# Fitting a minibinder to a DUF3261 protein

A methionine lies among the strands and loops of this site on a DUF3261 domain-containing protein from Gammaproteobacteria, and two helices of a 67-residue minibinder gather around it. All structures here, and all judgments of how a swap affects binding, are computed rather than measured.

Target sequence: MIGVVLLLSACASQAPLPAGNPTLPLPLQLHIERDQAGQRQDWLLVIQREGSGIRWSMMDPLGIPQARQQLIDGHWQADGLLPPNPEARELFAALLFALTPANELLRNYPDAQQQVGQRSLPARWDIRYAQPLSFQMNLPQGPHYRVSALDESTP

Starting binder: SKKEFRKFVVEMFEKFFTEKLPKIKLSKYYYKFVLTMLESFYRANGDLSEKKFKEWKKLLEEKYKNQ

This is the structural model for those sequences.
């Protein structure tokens, strides 16, 4: 009984994908502050166009790669050189949701709800914005993330 | 703060190029990964001089070529 439930949960646990191709403000360099169980980690995430897709590359402050994936036609593909990273898969999917322009949100995520300074995908992600590229993400059974763009060139 | 994190990233690159890079072997994947991160960081802000960027990029390329 437990084994069957776990297998079904694994199949159903895939991160939500957008229905189309959200317009993203690329390239982006994001500081990710991760807080879980009283431990804080900082990562640098770079998101940029690469070939036919969008490359997502993340490292820690020691320069150690944490995750590398490509978004191609709305689907995530790993490079195969790093072990699978389920947390990064969820984090990147939540970021894609958070970075989707407001006027494209419901087309890409029909179940999304949004208010001033906030959006959510019910039972999955809650995003709270201080600025368009400065926000917090709460994942129900995951870490808390604070995300901000490194570029400060615009008021 | 953003400024503090950008300083940490510069310090990370300094340690990587001076301490870690001489001690490791670069796969094609890791070489491309580091190059992507270095180039993107350089273009995003002014915390890394053009001289230092070119120096580190050269070190990375020479390490990959000569190992």
């Amino acid at each position: 009984m437990i084994g069957v439930v776990l297998l079904l949960s694994a199949c159903a646990s895939q991160a939500p994908l957008p229905a189309g191709n959200p317009t993203l403000p690329l390239p982006l360099q994001l500081h990710i502050e991760r807080d879980q169980a009283g431990q804080r980690q900082d990562w640098l995430l770079v998101i940029q166009r690469e070939g036919s897709g969008i490359r997502w590359s993340m490292m820690d402050p020691l320069g150690i790669p944490q995750a590398r994936q490509q978004l191609i036609d709305g689907h995530w593909q790993a490079d195969g050189l790093l072990p699978p990273n389920p947390e990064a898969r969820e984090l990147f999917a939540a970021l894609l949701f958070a970075l989707t322009p407001a006027n494209e949100l419901l087309r890409n995520y029909p179940d999304a709800q949004q208010q001033v300074g906030q959006r959510s995908l019910p039972a999955r992600w809650d995003i709270r914005y201080a600025q368009p590229l400065s926000f917090q993400m709460n994942l129900p059974q995951g870490p808390h993330y604070r995300v901000s763009a490194l570029d400060e060139s615009t008021p | 703060s953003k400024k503090e994190f950008r300083k940490f990233v510069v310090e990370m690159f300094e340690k990587f190029f001076t301490e870690k890079l001489p001690k490791i072997k670069l796969s094609k994947y890791y070489y491309k990964f580091v190059l992507t991160m270095l180039e993107s960081f350089y273009r995003a802000n002014g915390d890394l001089s053009e001289k230092k960027f070119k120096e580190w990029k050269k070190l990375l390329e020479e390490k990959y070529k000569n190992q």

That residue, target Met59, touches the binder's Met12 and Phe13 in helix 1 and Phe33 and Met37 in helix 2. Each round makes swaps in the running best, the top-ranked binder so far.

## Across both helices

Is a variant with p.Phe5His, p.Tyr29Val and p.Ser40Tyr worth synthesizing for tighter binding? No, it is predicted to bind worse. Binder Phe5 normally rests against target His31, Asp42, Leu44 and Leu150, binder Tyr29 against target Arg68, Leu81 and Leu82, and binder Ser40 hydrogen-bonds to target Gln29. The variant cannot be placed reliably, so no single swap takes the blame.

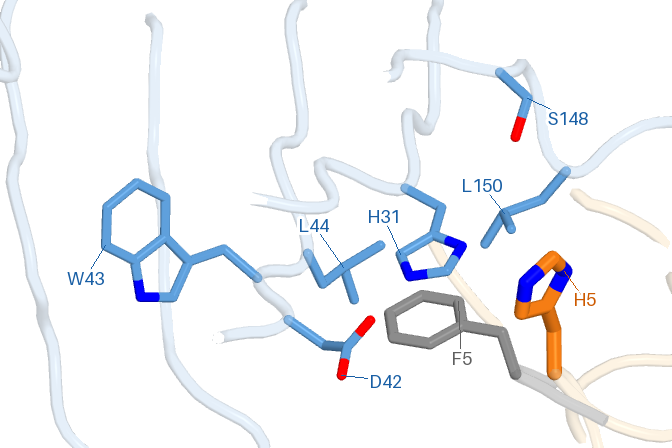
The p.Phe5His swap overlaid on the earlier pose, with the old side chain gray, the new one orange and target residues, including His31 and Leu44, blue. In every panel, a dashed line is a polar contact in that particular model; the text follows the consensus of the predictions, so the two can differ.

Do p.Phe5Trp, p.Arg6Lys and p.Met12Phe make binding tighter, looser or the same? Looser, by prediction. Binder Arg6 had hydrogen-bonded to the target's Leu150 backbone, and binder Met12 lay along target Met59 and Pro61 to Gly63. Bulkier side chains may crowd helix 1, but the new arrangement is uncertain.

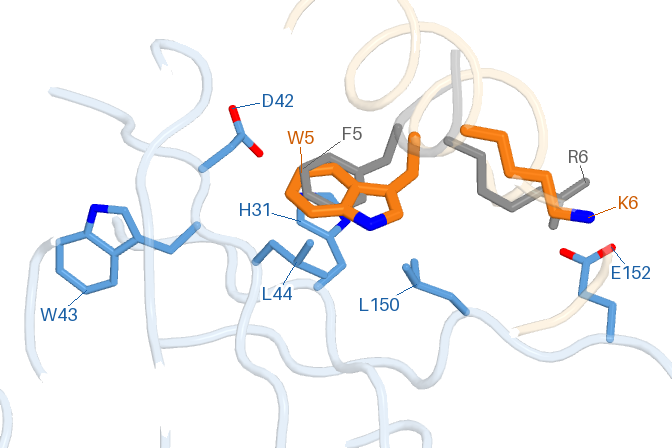
The p.Phe5Trp and p.Arg6Lys swaps overlaid on the earlier pose, near target His31, Leu44 and Leu150.

Can p.Lys32Asp be regarded as beneficial? Yes, a benefit is predicted, and the swap is kept. Lys32 in binder helix 2 had no consistent partner. Aspartate just grazes target Arg68, which now also meets binder Phe33. A negative charge plausibly suits that arginine better than a positive one.

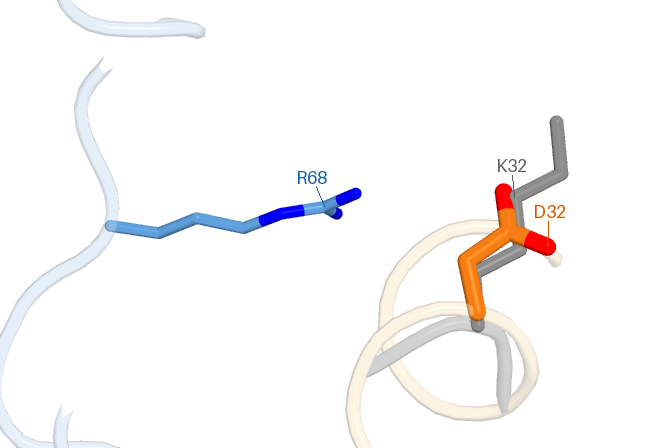
The p.Lys32Asp swap beside target Arg68.

Could p.Lys2Ala with p.Met37Arg give a tighter hold? No, the modelled hold is far looser, with no dependable placement. Binder Lys2 had touched target Glu152, while binder Met37 nestled among target Leu44, Val46, Ser57 and Met59. Burying a charge in that greasy patch is probably costly, though neither swap is tested alone.

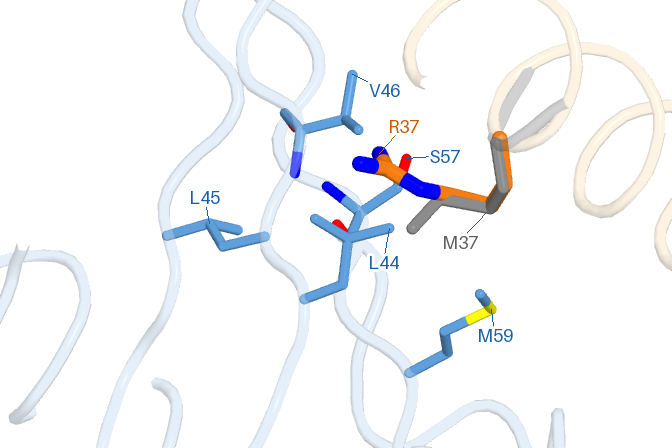
The p.Met37Arg swap overlaid on the earlier pose, among target Leu44, Val46 and Met59.

## Helix 2 facing target Gln29 and Arg68

Is the p.Ser40Phe variant a poorer binder than the running best? Yes, it is predicted to be far poorer. The binder's small serine hydrogen-bonds to target Gln29 and sits against target Val46. Phenylalanine cannot make that bond and may be too large, although its position is unresolved.

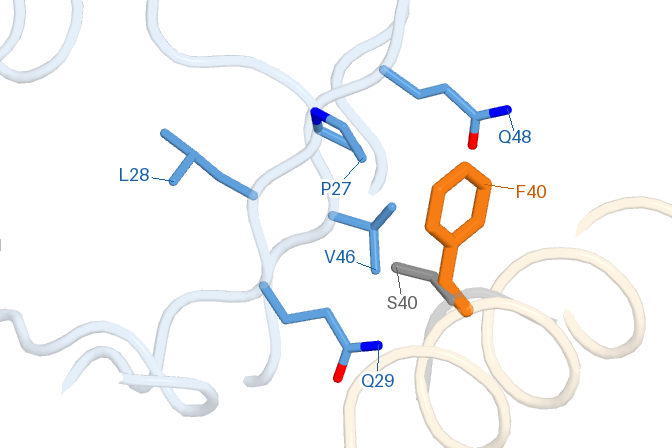
The p.Ser40Phe swap near target Gln29, Val46 and Gln48.

Can I order p.Ser40Ala without worrying about losing binding? No, binding is expected to drop. Alanine still touches target Gln29 and Val46 but loses the hydrogen bond. Since only a hydroxyl is removed, being small is apparently not enough here.

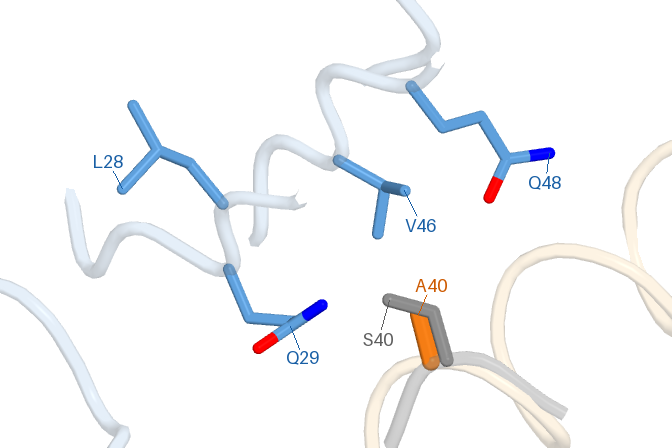
The p.Ser40Ala swap beside target Gln29 and Val46.

Is combining p.Tyr30Phe, p.Phe33Tyr and p.Ser40Phe worth a synthesis? No, predicted binding is far worse, and no trustworthy complex emerges. Binder Tyr30 had leaned on target Pro65, and binder Phe33 on target Ser57 to Met59, Pro65 and Arg68. Because p.Ser40Phe fares so badly alone, this round says little about the other swaps.

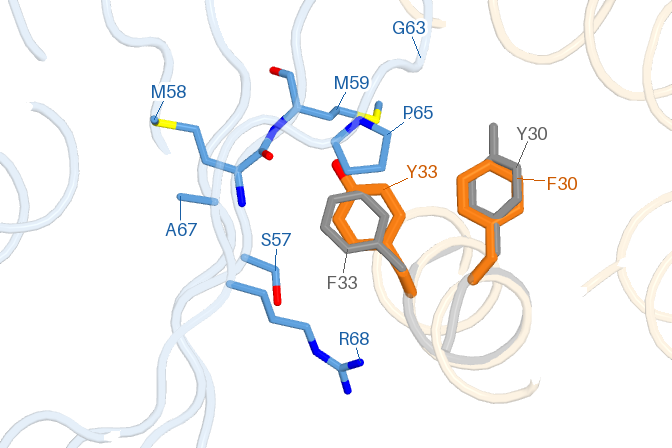
The p.Phe33Tyr and p.Tyr30Phe swaps overlaid on the earlier pose, near target Met59, Pro65 and Arg68.

What is the verdict on p.Ser40Met: tighter, looser or the same? Computed binding is looser. The flexible methionine reaches target Pro27, Val46 and Gln48, and binder Arg6 gains a hydrogen bond to the target's Leu150 backbone. These gains seemingly cannot replace the serine's bond to target Gln29.

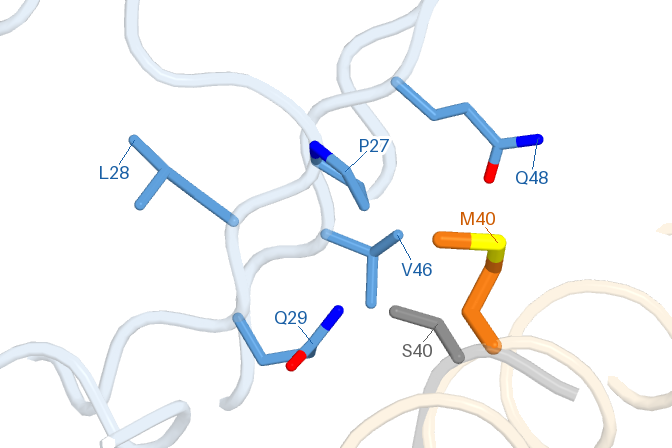
The p.Ser40Met swap among target Pro27, Gln29, Val46 and Gln48.

Does p.Asp32Leu benefit engagement of the target? No, it is predicted to be highly detrimental, leaving the binder's placement uncertain. Leucine removes the negative charge near target Arg68, which may matter, but the aspartate's glancing contact does not explain so large a loss.

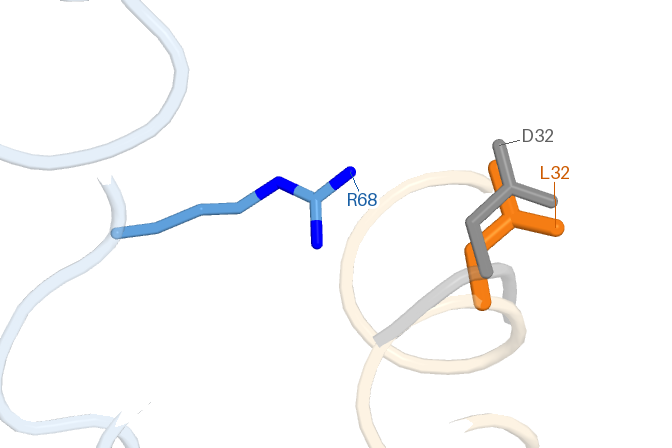
The p.Asp32Leu swap beside target Arg68.

## Around the target's C-terminal loop

Could p.Ala44Val tighten the binder's hold? Yes, the predicted hold is tighter, and this becomes the running best. Valine keeps alanine's contact from helix 2 to target Gln29 and also reaches target Asp151. Binder Lys2 gains hydrogen bonds to the backbone of target Asp151 and Thr154, and binder Arg6 settles against target Leu150. The added bulk may help seat this loop.

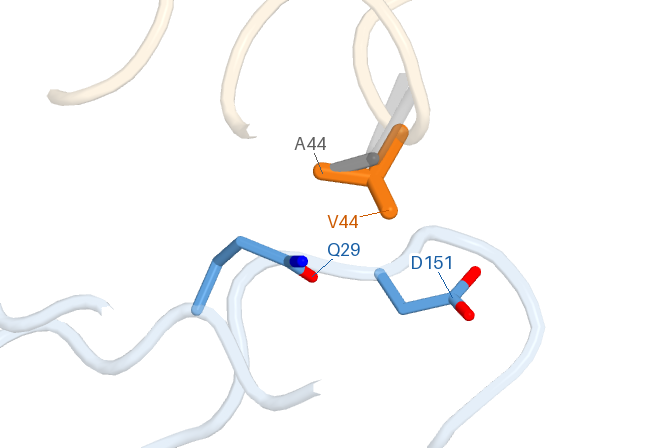
The p.Ala44Val swap with target Gln29 and Asp151.

Does p.Phe41Thr make a poorer binder than the running best? No, it makes a better one by prediction, and is carried forward. This helix 2 position trades contact with target Leu150 for a hydrogen bond to target Gln29, suggesting that the glutamine's amide welcomes another hydroxyl. Helix 1 adjusts too, with binder Val9 replacing Phe5 against target Leu44.

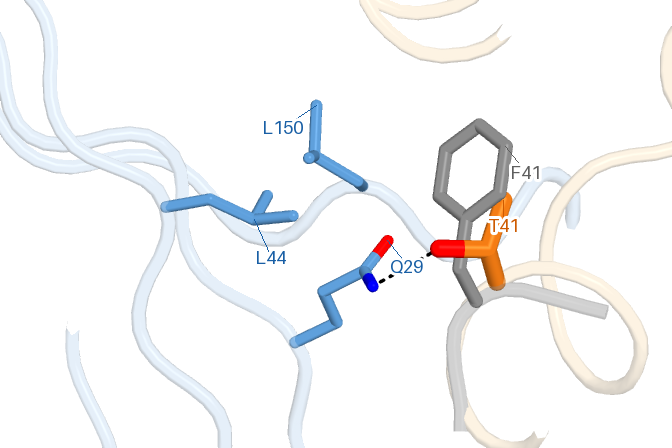
The p.Phe41Thr swap near target Gln29, Leu44 and Leu150.

Can I order p.Lys2Asn without risking binding? No, computed binding falls sharply. The binder's lysine had hydrogen-bonded to target Ala149, Asp151 and Thr154. Of those bonds, the shorter asparagine keeps only the Ala149 one, while adding another to target Ser148. Binder Arg6 also loses its salt bridge to target Glu152, and these losses may outweigh new bonds elsewhere.

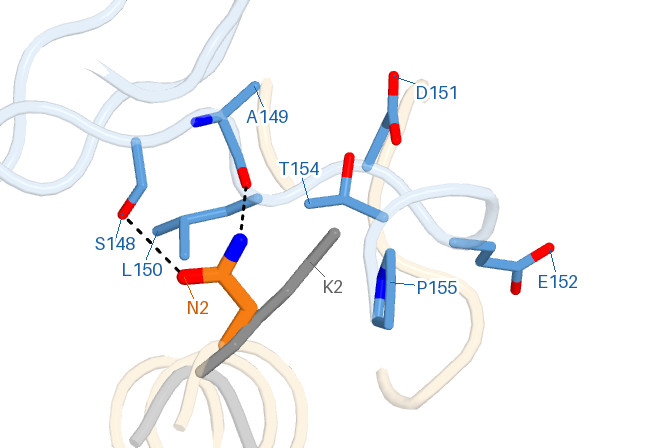
The p.Lys2Asn swap alongside target Ser148, Ala149, Asp151 and Thr154.

## The target's strands and flanking loops

Is p.Phe8Gln with p.Phe33Leu worth making for tighter binding? Yes, the prediction favors it, and both swaps join the running best. Binder position 8 lets go of target Pro61, while binder Leu33 keeps target Met59, Pro65 and Arg68 but loses Ser57 and Met58. Binder Thr36 now touches target Val46 and hydrogen-bonds to target Arg68. That repacking may explain the gain, which cannot be assigned to either swap.

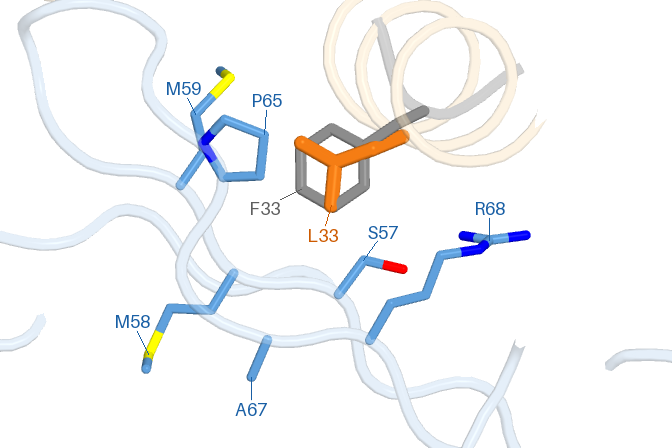
The p.Phe33Leu swap among target Met59, Pro65 and Arg68.

Do p.Phe5Asn and p.Lys20Glu leave binding tighter, looser or unchanged? Far looser, in the model, with no reliable docking. Binder Phe5 had covered target His31, Asp42 and Leu150, whereas binder Lys20 only brushed target Leu62 to Ile64. Losing the ring is a plausible cause, but the charge reversal could also contribute.

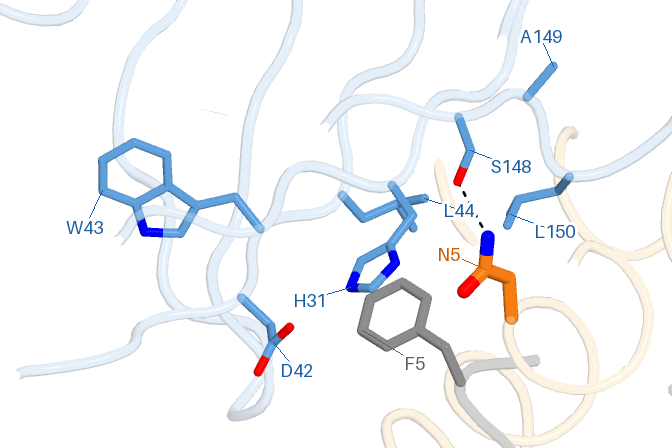
The p.Phe5Asn swap near target His31, Asp42 and Leu150.

Can p.Val9Ile, p.Tyr29Gln and p.Leu33Phe together be considered beneficial? Yes, predicted binding improves, and all are retained. Binder Ile9 keeps target Leu44 and adds Met59. Binder position 29 moves from target Pro65 and Arg68 to Asp79 and Leu81. The binder's restored Phe33 regains target Ser57 and Met58 and adds Leu81. Fuller packing seems to outweigh lost hydrogen bonds to target Gly63 and Arg68, though the swaps' shares are unknown.

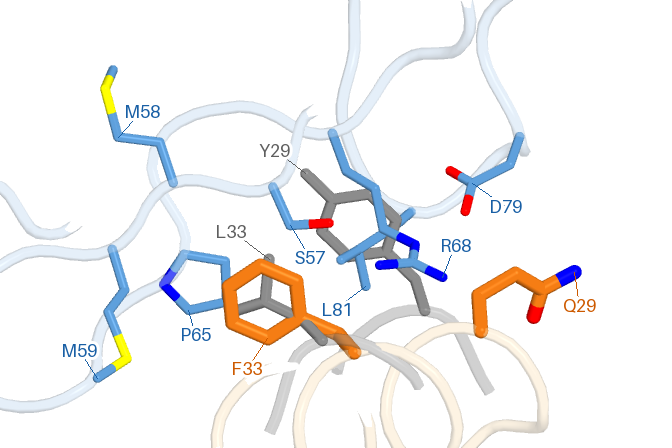
The p.Leu33Phe and p.Tyr29Gln swaps with target Met59, Arg68, Asp79 and Leu81.

Could p.Tyr30Met give a firmer hold? No, the modelled hold stays similar, so binder Tyr30 remains. Both side chains lie against target Pro65 and Leu81, suggesting that this spot needs nonpolar contact more than a ring.

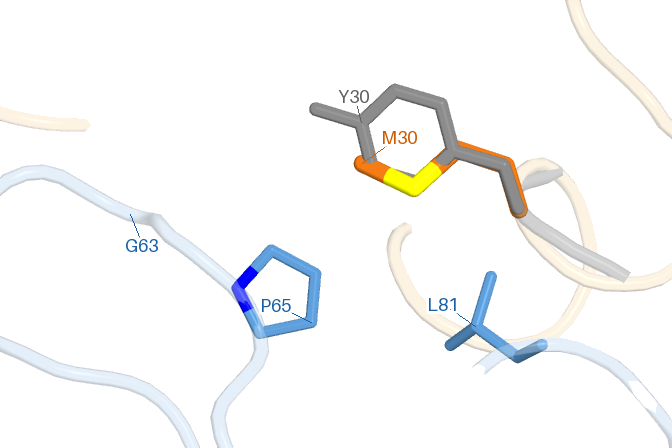
The p.Tyr30Met swap beside target Pro65 and Leu81.

Is the p.Phe5Tyr variant poorer than the running best? No, it is predicted to be equivalent, and binder Phe5 stays. Tyrosine keeps target His31, Leu44 and Leu150 and hydrogen-bonds to the target's Trp43 backbone. It gives up target Asp42 and Pro61, and its helix 1 neighbors lose some packing, which may cancel the gain.

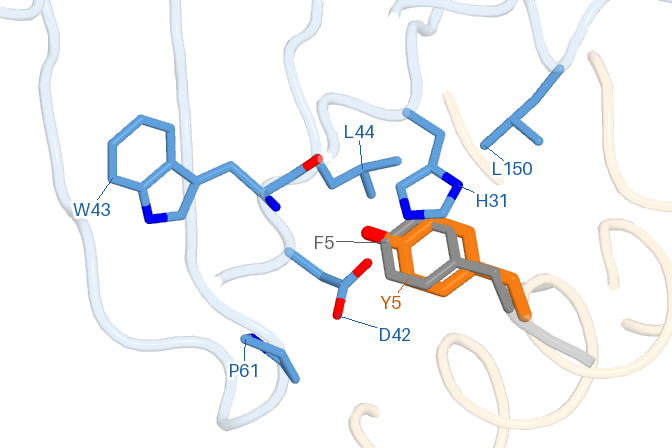
The p.Phe5Tyr swap among target His31, Trp43, Leu44 and Leu150.

Can I order p.Thr36Tyr without fear of weaker binding? No, binding is expected to decline, so the swap is dropped. The helix 2 threonine touches only target Val46. Tyrosine adds target Gln48, Arg55 and Ser57, hydrogen-bonding to the glutamine. However, binder Phe5 slips from target Asp42 and Pro61, so a richer local fit may come at the expense of helix 1.

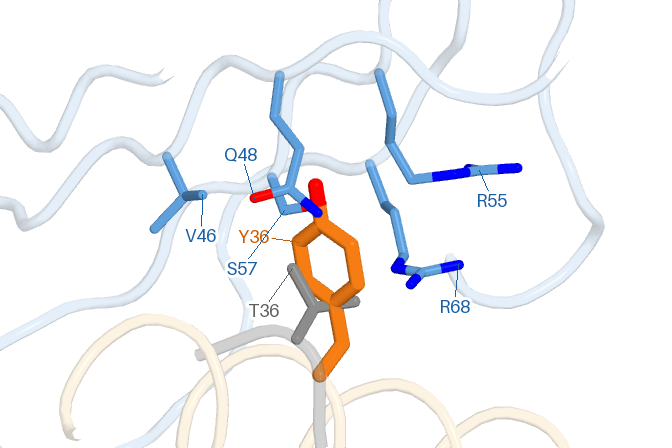
The p.Thr36Tyr swap near target Val46, Gln48, Arg55 and Ser57.

## The whole interface

The overall best comes from the round combining p.Val9Ile, p.Tyr29Gln and p.Leu33Phe. It is predicted to bind far better than the start, with a confidently modelled interface. Its net swaps are p.Phe8Gln, p.Val9Ile, p.Tyr29Gln, p.Lys32Asp, p.Phe41Thr and p.Ala44Val.

Final binder: SKKEFRKQIVEMFEKFFTEKLPKIKLSKQYYDFVLTMLESTYRVNGDLSEKKFKEWKKLLEEKYKNQ

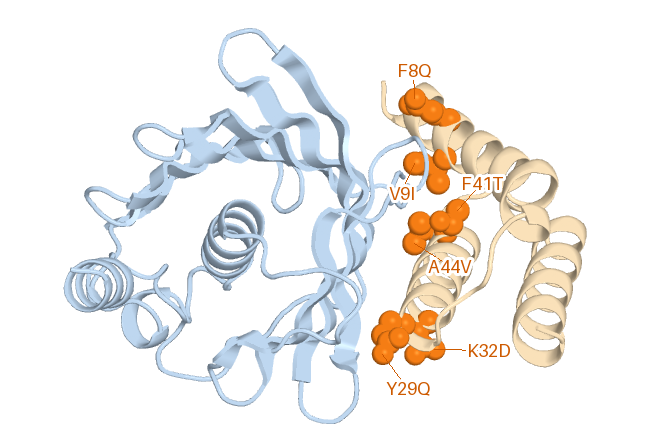
The whole final complex, with the target pale blue, the binder pale orange and side chains that differ from the start as orange spheres.

The predictions favor a nonpolar core, with binder Ile9, Met12, Phe13, Phe33 and Met37 surrounding target Met59. Beside it, they favor phenylalanine or tyrosine at binder position 5, tyrosine or methionine at 30, and valine at 44. The preferred polar contacts are specific: the small hydroxyl-bearing Ser40 and Thr41 of the binder for target Gln29, binder Asp32 near target Arg68, and the binder's long Lys2 and Arg6 reaching the backbone of target Ala149 and Leu150.

The same predictions argue against removing the hydroxyl or adding bulk at binder position 40, and against asparagine at 2, leucine at 32 or tyrosine at 36. Less certainly, since these swaps come only in combination, they discourage a charge at 37 or a small polar residue at 5. They reward an added contact only when the interface as a whole accommodates it.